Side-chain swaps in a minibinder against an RsaL-like protein

The target was an RsaL-like HTH domain-containing protein from Betaproteobacteria.

Target sequence: MTTTNRKRFKEKADSATRPAPLKGMLSLSPKELRIKLGLTQGGFWSPVGVSQSGGSRYESGRKLPAAISALLHLVHIEGVDLSSIKGQHTLVGRYLSEQDPEMYAKLLKAAQDSQC

Starting binder: SFLEELLGMSPREFVDFLFDSYEDDDDDDDDEDYARAQYYMLKVYYYFFRGGREAFRAVLRALFSRRSRRARRAERYFAGDDELRRAFELAFQ

All structures and binding outcomes described here were predicted by computation, and none was measured in an assay.

Modelling of the first candidate, R36A/Y40L, indicated greatly impaired binding relative to the starting binder, which served as the reference until bettered. In binder helix 3, R36 had hydrogen-bonded to the backbone of target G49, while Y40 lay against target V48, G49, L71 and L82. Alanine cannot make that side-chain bond, and leucine offers less surface than tyrosine. The variant could not be placed reliably, and either swap might have been responsible.

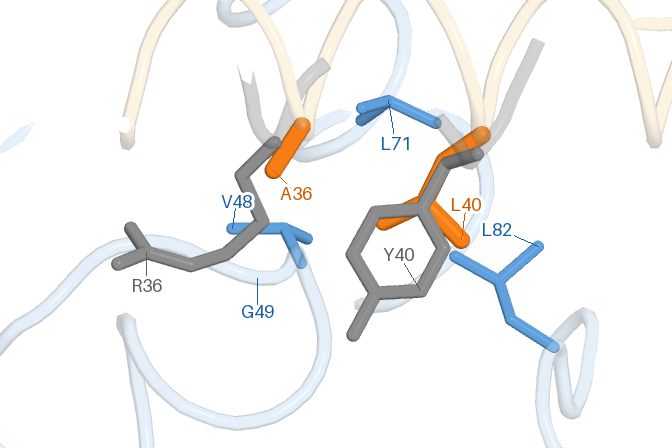
Y40L and R36A beside target V48, G49, L71 and L82, with old side chains gray, new ones orange and target residues blue. In every panel, a dashed line is a polar contact in that particular model; the text follows the consensus of the predictions, so the two can differ.

Predicted binding after F2N/S21Q was worse than that of the reference. In binder helix 1, F2 had covered target L22, M25, A70, H73 and L74; the smaller, polar asparagine hydrogen-bonded to H73 but left M25 and A70. In helix 2, Q21 traded serine's contacts with target K63 and P65 for a bond to the A66 backbone. The binder moved, and its D20 lost a backbone bond to A66, possibly offsetting the gains.

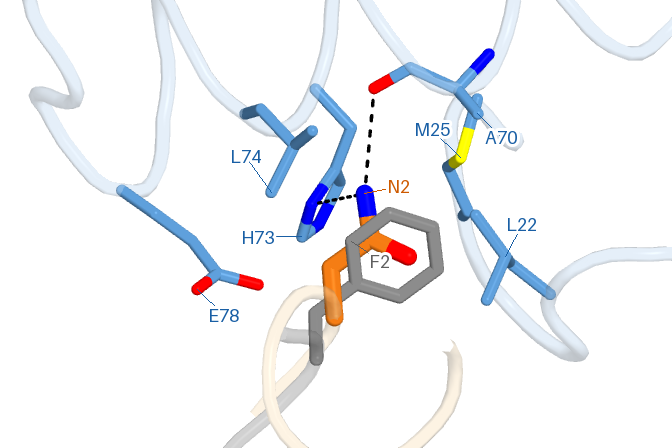
F2N near target L22, M25, A70, H73, L74 and E78, with the old binder overlaid on the new pose.

In the E5Y/S21A/E23D/E83F variant, the computed association was weaker than in the reference. Binder Y5, in helix 1, lost glutamate's contact with target K23, and A21 kept target P65 but not K63. Neither loop residue D23 nor F83 in helix 6 engaged the target. Binder D20 again lost its backbone bond, and D29 its salt bridge to target R57, so lost polar contacts may have contributed.

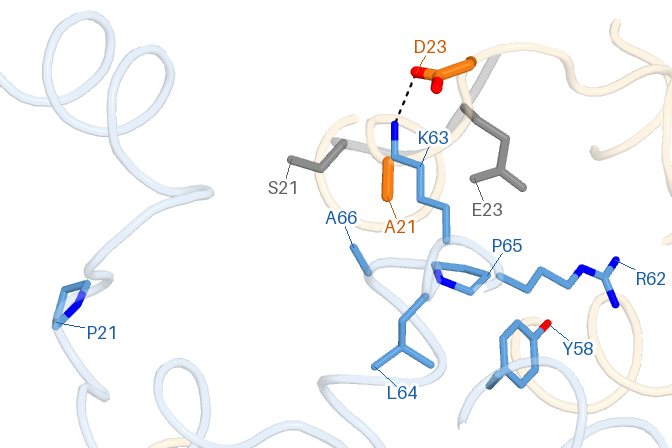
S21A and E23D with target P21, Y58 and R62 through A66.

Modelled binding strength for Y47K/F49E seemed lower than for the reference. Binder Y47, late in helix 3, had rested against target I85, K86 and G87 and made a backbone bond to T90. Lysine retained only contact with I85 and T90. Loop residue E49 gained a salt bridge to target R94, but in the altered pose this apparently did not repay the loss of the ring and of bonds elsewhere.

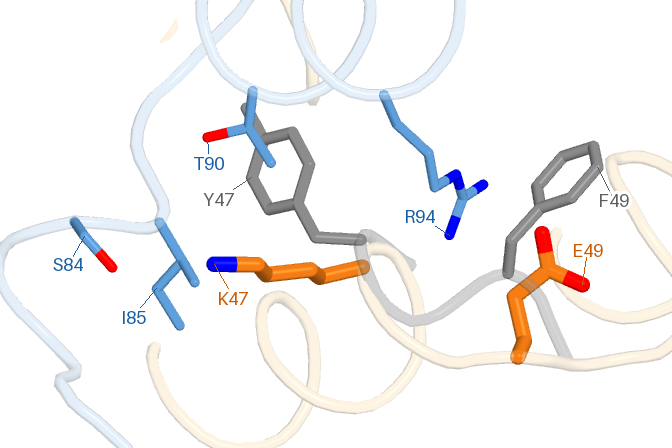
Y47K and F49E near target S84, I85, T90 and R94, with the old binder overlaid on the new pose.

Modelling of F2N/E5Q/S21D/D29P indicated essentially unaltered binding, and the reference was retained. Binder N2 again bonded to target H73 while covering less nonpolar surface, and Q5 left target K23. D21 formed a salt bridge with target K63. P29, in helix 3, still touched target R57 without aspartate's charge, while neighboring binder D28 paired with target R62. Gains and losses plausibly balanced, and F2N was evidently tolerable in this company.

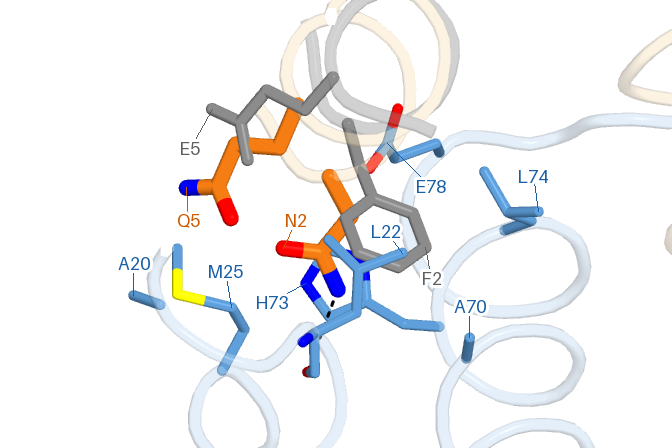
F2N and E5Q beside target A20, L22, M25, A70, H73, L74 and E78.

Predicted binding after F2L/D20F/A37V/Y40W was far worse than that of the reference. No dependable complex emerged. Besides shrinking binder F2, the swaps enlarged D20 in helix 2, A37 in helix 3 and Y40, which had met target A66, I68 and the patch around V48, respectively. Crowding was a possible cause, but no single swap could be blamed.

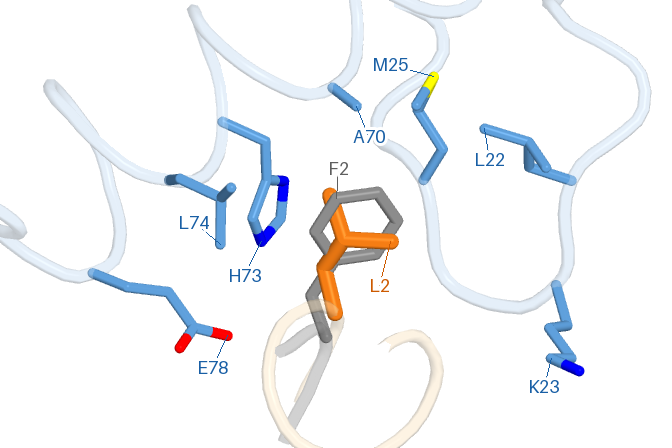
F2L near target L22, K23, M25, A70, H73, L74 and E78, with the variant overlaid on the earlier pose.

In the F48N/R57A variant, the modelled interaction was weaker than in the reference. Binder F48, at the end of helix 3, had contacted target I85 and T90, whereas asparagine only grazed I85. Binder position 57, in helix 4, made no lasting contact either way. A polar amide may have suited the isoleucine poorly, although the binder also shifted and drew its D20 away from target A66.

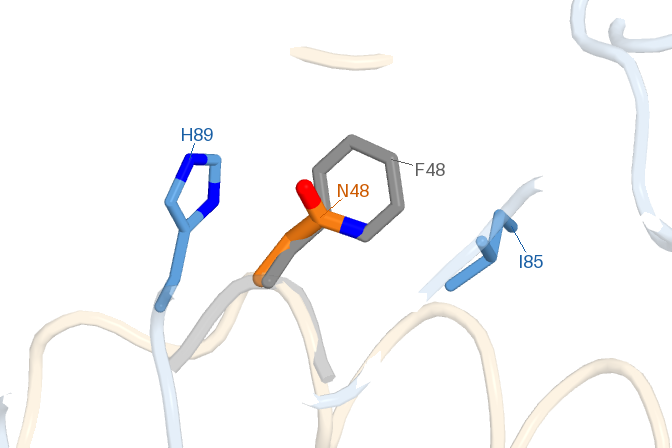
F48N near target I85 and H89, with the old binder overlaid on the new pose.

Computed binding strength for D33I/K43R seemed level with the reference, which stayed in place. In binder helix 3, D33 had hydrogen-bonded to the backbone and side chain of target S51. Isoleucine cannot do this and merely brushed target V50, Y58 and I68. R43 kept lysine's bond to the target L82 backbone and added one to that of I85, perhaps compensating.

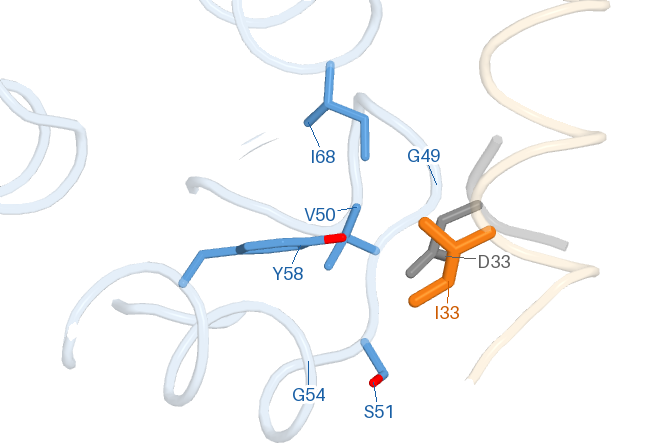
D33I among target G49, V50, S51, G54, Y58 and I68.

Modelling of Y40F/K43Y indicated severely impaired binding. The swaps removed the hydroxyl of binder Y40 and replaced the flexible amine that had bonded to target L82 with a bulky ring. No trustworthy placement was found. All three candidates that altered Y40 had now failed this way, which suggested a need for tyrosine, though each had carried other swaps.

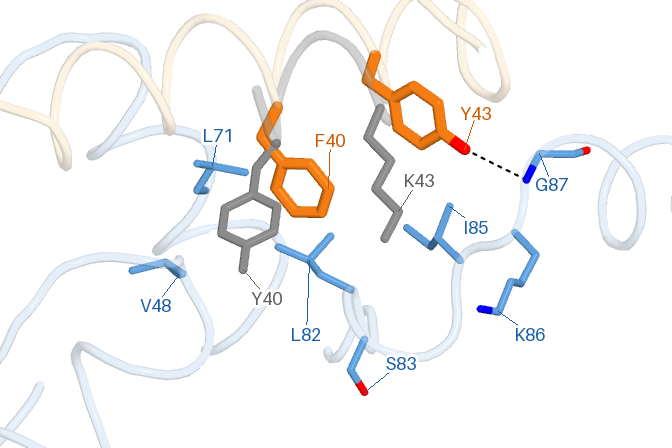
Y40F and K43Y with target V48, L71, L82, S83, I85, K86 and G87.

Predicted binding after Y34L/R85S was better than that of the reference, and this candidate took its place. Binder Y34, in helix 3, had made no lasting contact, but leucine settled against the nonpolar ring of target P65. Position 85, in helix 6, remained off the interface. As the binder repositioned, its L18 reached target A67, D31 paired with target R62 and K43 bonded to the target I85 backbone. These additions probably outweighed the loss of binder D20's contacts with target A66.

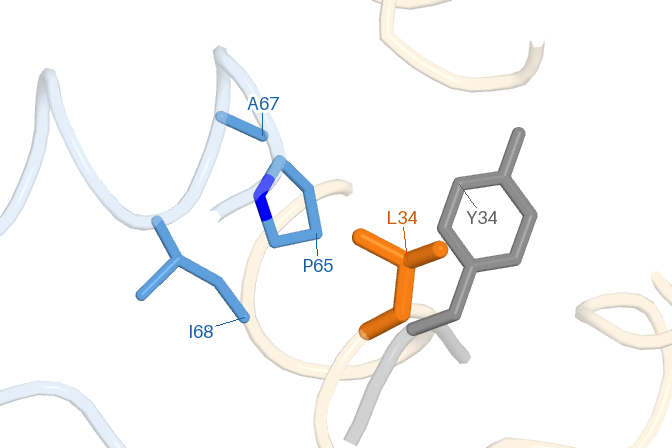
Y34L beside target P65, A67 and I68.

In the S1N/E4N/R53I/E83T variant, the predicted association was weaker than in the new reference. N1, at the binder's amino terminus, gained a hydrogen bond to target E78, while positions 4 and 53, in helices 1 and 4, had no stable contacts. The shorter T83 lost glutamate's reach to target G87 and L91. Binder K43 and Y47 also lost backbone bonds to target I85 and G87, suggesting that this edge had loosened.

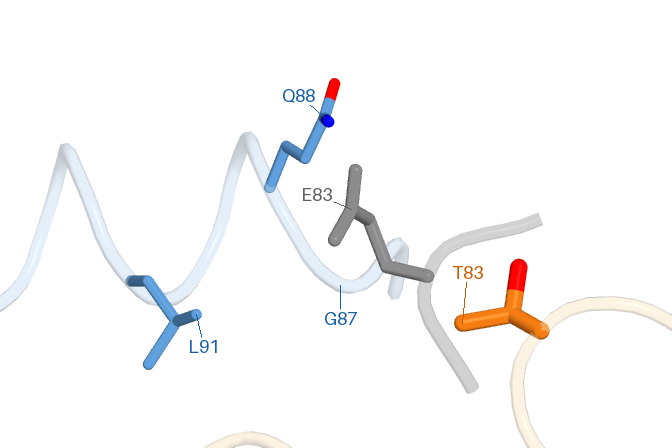
E83T near target G87, Q88 and L91.

Modelled binding strength for E4Q/R50Y seemed lower than for the reference. Binder position 4 stayed clear of the target. Loop residue R50 had lain against the oppositely charged target E98, whereas tyrosine only skimmed S97. The binder shifted, and its K43 and Y47 lost contacts around target K86, G87 and L91, which may have mattered more than the charge.

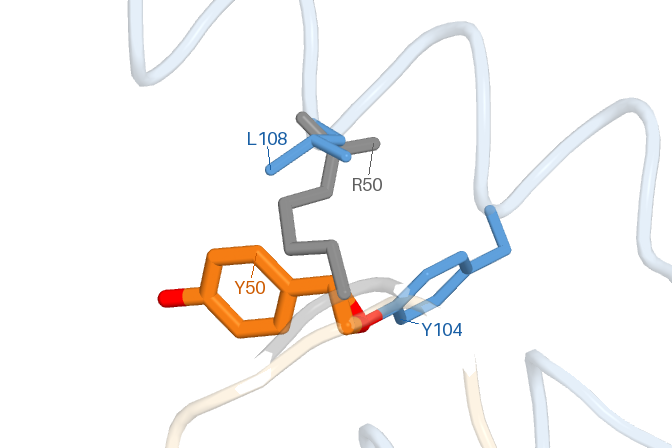
R50Y with target Y104 and L108, the old binder overlaid on the new pose.

Modelling of S21L/F48L/R50S/R70K indicated improved binding, making this the reference. Binder S21, which by then bonded to the target A66 backbone, gave way to a leucine spanning target P65, A67 and I68. This nonpolar fit was the likeliest benefit, though it was not isolated. L48 only grazed target I85, S50 left target E98, and K70 in helix 5 made no contact. Thus neither F48 nor R50 was indispensable.

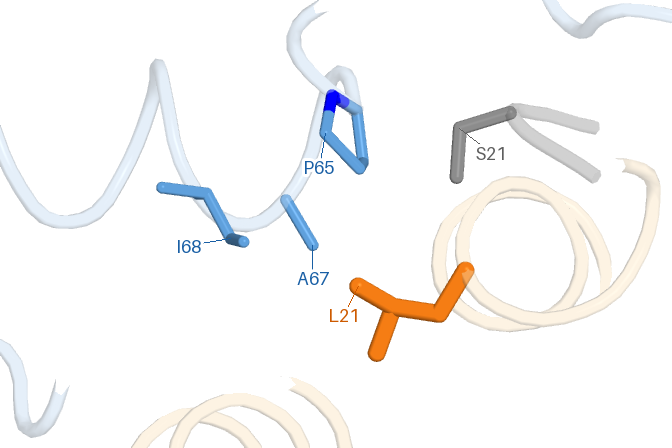
S21L against target P65, A67 and I68, with the old binder overlaid on the new pose.

Predicted binding after F2L/E5R/D33E/M41L was worse than that of the reference. Of the broad target patch under binder F2, leucine retained only A70 and H73. R5 lost glutamate's contacts with target L22 and K23, perhaps repelled by the lysine. E33 still bonded to target S51, but no longer to its backbone. L41, in helix 3, kept methionine's contact with target L71 and added A67, apparently too little to compensate.

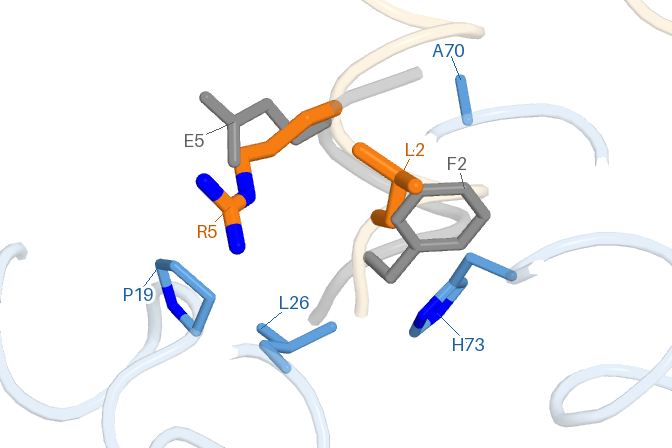
F2L and E5R near target P19, L26, A70 and H73, with the old binder overlaid on the new pose.

In the L3M/L6M/F17Y/L48F variant, the computed interaction was weaker than in the reference. In binder helix 1, M3 moved from target E78 to L74, while M6 lost leucine's hold on target L22 and L74. In helix 2, Y17 bonded to the target L22 backbone but gave up phenylalanine's contacts with A67 and A70. Restoring binder F48 firmed the contact with target I85, yet thinner packing elsewhere seemed to prevail.

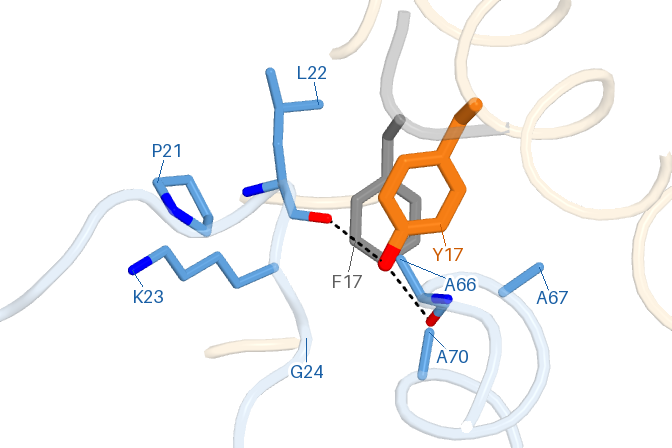
F17Y among target P21 through G24, A66, A67 and A70.

Predicted binding strength for F64K/F88Y seemed higher than for the reference, so both swaps were kept. These binder positions, in helices 4 and 6, had no lasting target contact before or after. Elsewhere, binder L3 left target E78 and E5 left target K23. The contacts did not explain the gain, though an effect on the binder's own fold was conceivable.

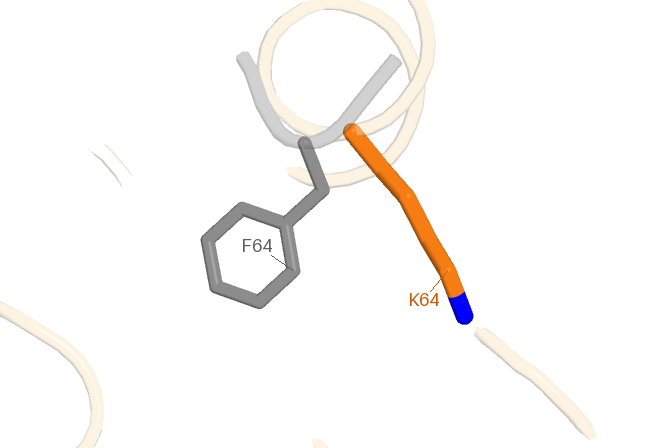
F64K, with the old binder overlaid on the new pose and no target residue near enough to draw.

Modelling of E4R/Y47R indicated greatly impaired binding. Binder R4 formed a new salt bridge with target E98. R47 touched target I85 and bonded to its backbone, but lost tyrosine's contacts with K86 and T90. In the changed pose, binder F17 and L21 left target A67, and L21 also left P65. As with Y47K/F49E, a new ion pair apparently could not replace lost packing.

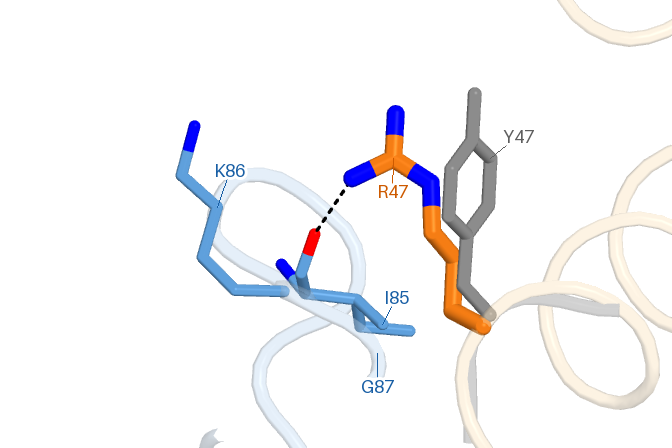
Y47R near target I85, K86 and G87, with the old binder overlaid on the new pose.

Predicted binding after S1Q/E5F/D33F/F49N was far worse than that of the reference. Binder Q1 only brushed target E78, and F5 and N49 made no stable contact. F33 spread over target V50, S51, G54 and Y58 but forfeited aspartate's hydrogen bonds. Since D33I/K43R had tolerated that loss, the ring's bulk or the accompanying swaps may have mattered more. Binder F17 and D20 also lost their contacts with target A66.

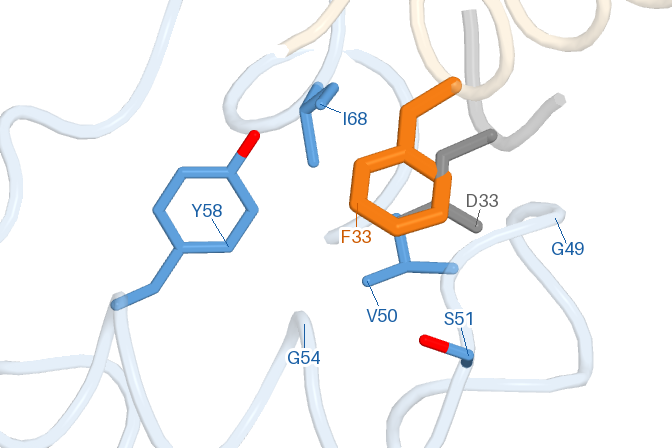
D33F among target G49, V50, S51, G54, Y58 and I68.

The best design combined Y34L/R85S, S21L/F48L/R50S/R70K and F64K/F88Y. It had a confidently modelled interface and was predicted to bind far better than the starting binder.

Final sequence: SFLEELLGMSPREFVDFLFDLYEDDDDDDDDEDLARAQYYMLKVYYYLFSGGREAFRAVLRALKSRRSRKARRAERYFAGDDELSRAYELAFQ

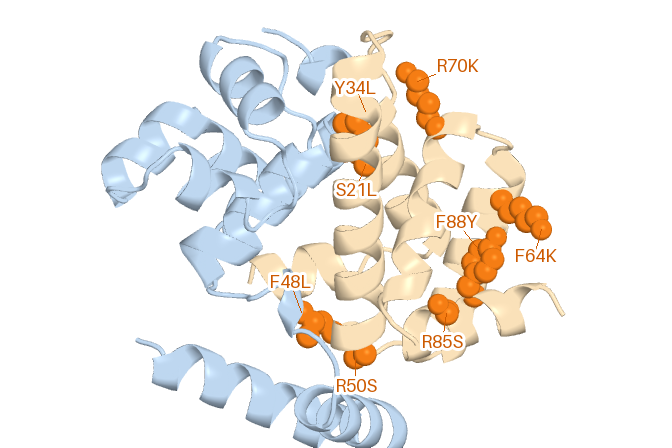
The final complex, with the target pale blue, the binder pale orange and side chains changed from the start shown as orange spheres.

The predictions favored nonpolar coverage of the target, although no swap was tested alone. Binder F2 and F17 covered the surface around target L22, A67, A70 and L74, and L21 covered target P65, A67 and I68. Along binder helix 3, the preferred set was a small A37 against target I68, nonpolar M41 and V44 against target L71 and L74, Y40 against target V48, G49, L71 and L82, and Y47 against target I85, K86 and T90.

Around this core, the models favored an acidic binder D30 facing target R57 and R62, a compact D33 at target S51, and long hydrogen-bond donors at binder positions 36 and 43 for the backbones of target G49 and L82. They argued against replacing binder Y40, putting a basic residue at 47, placing a bulky ring at 33, or giving up established packing for a peripheral salt bridge.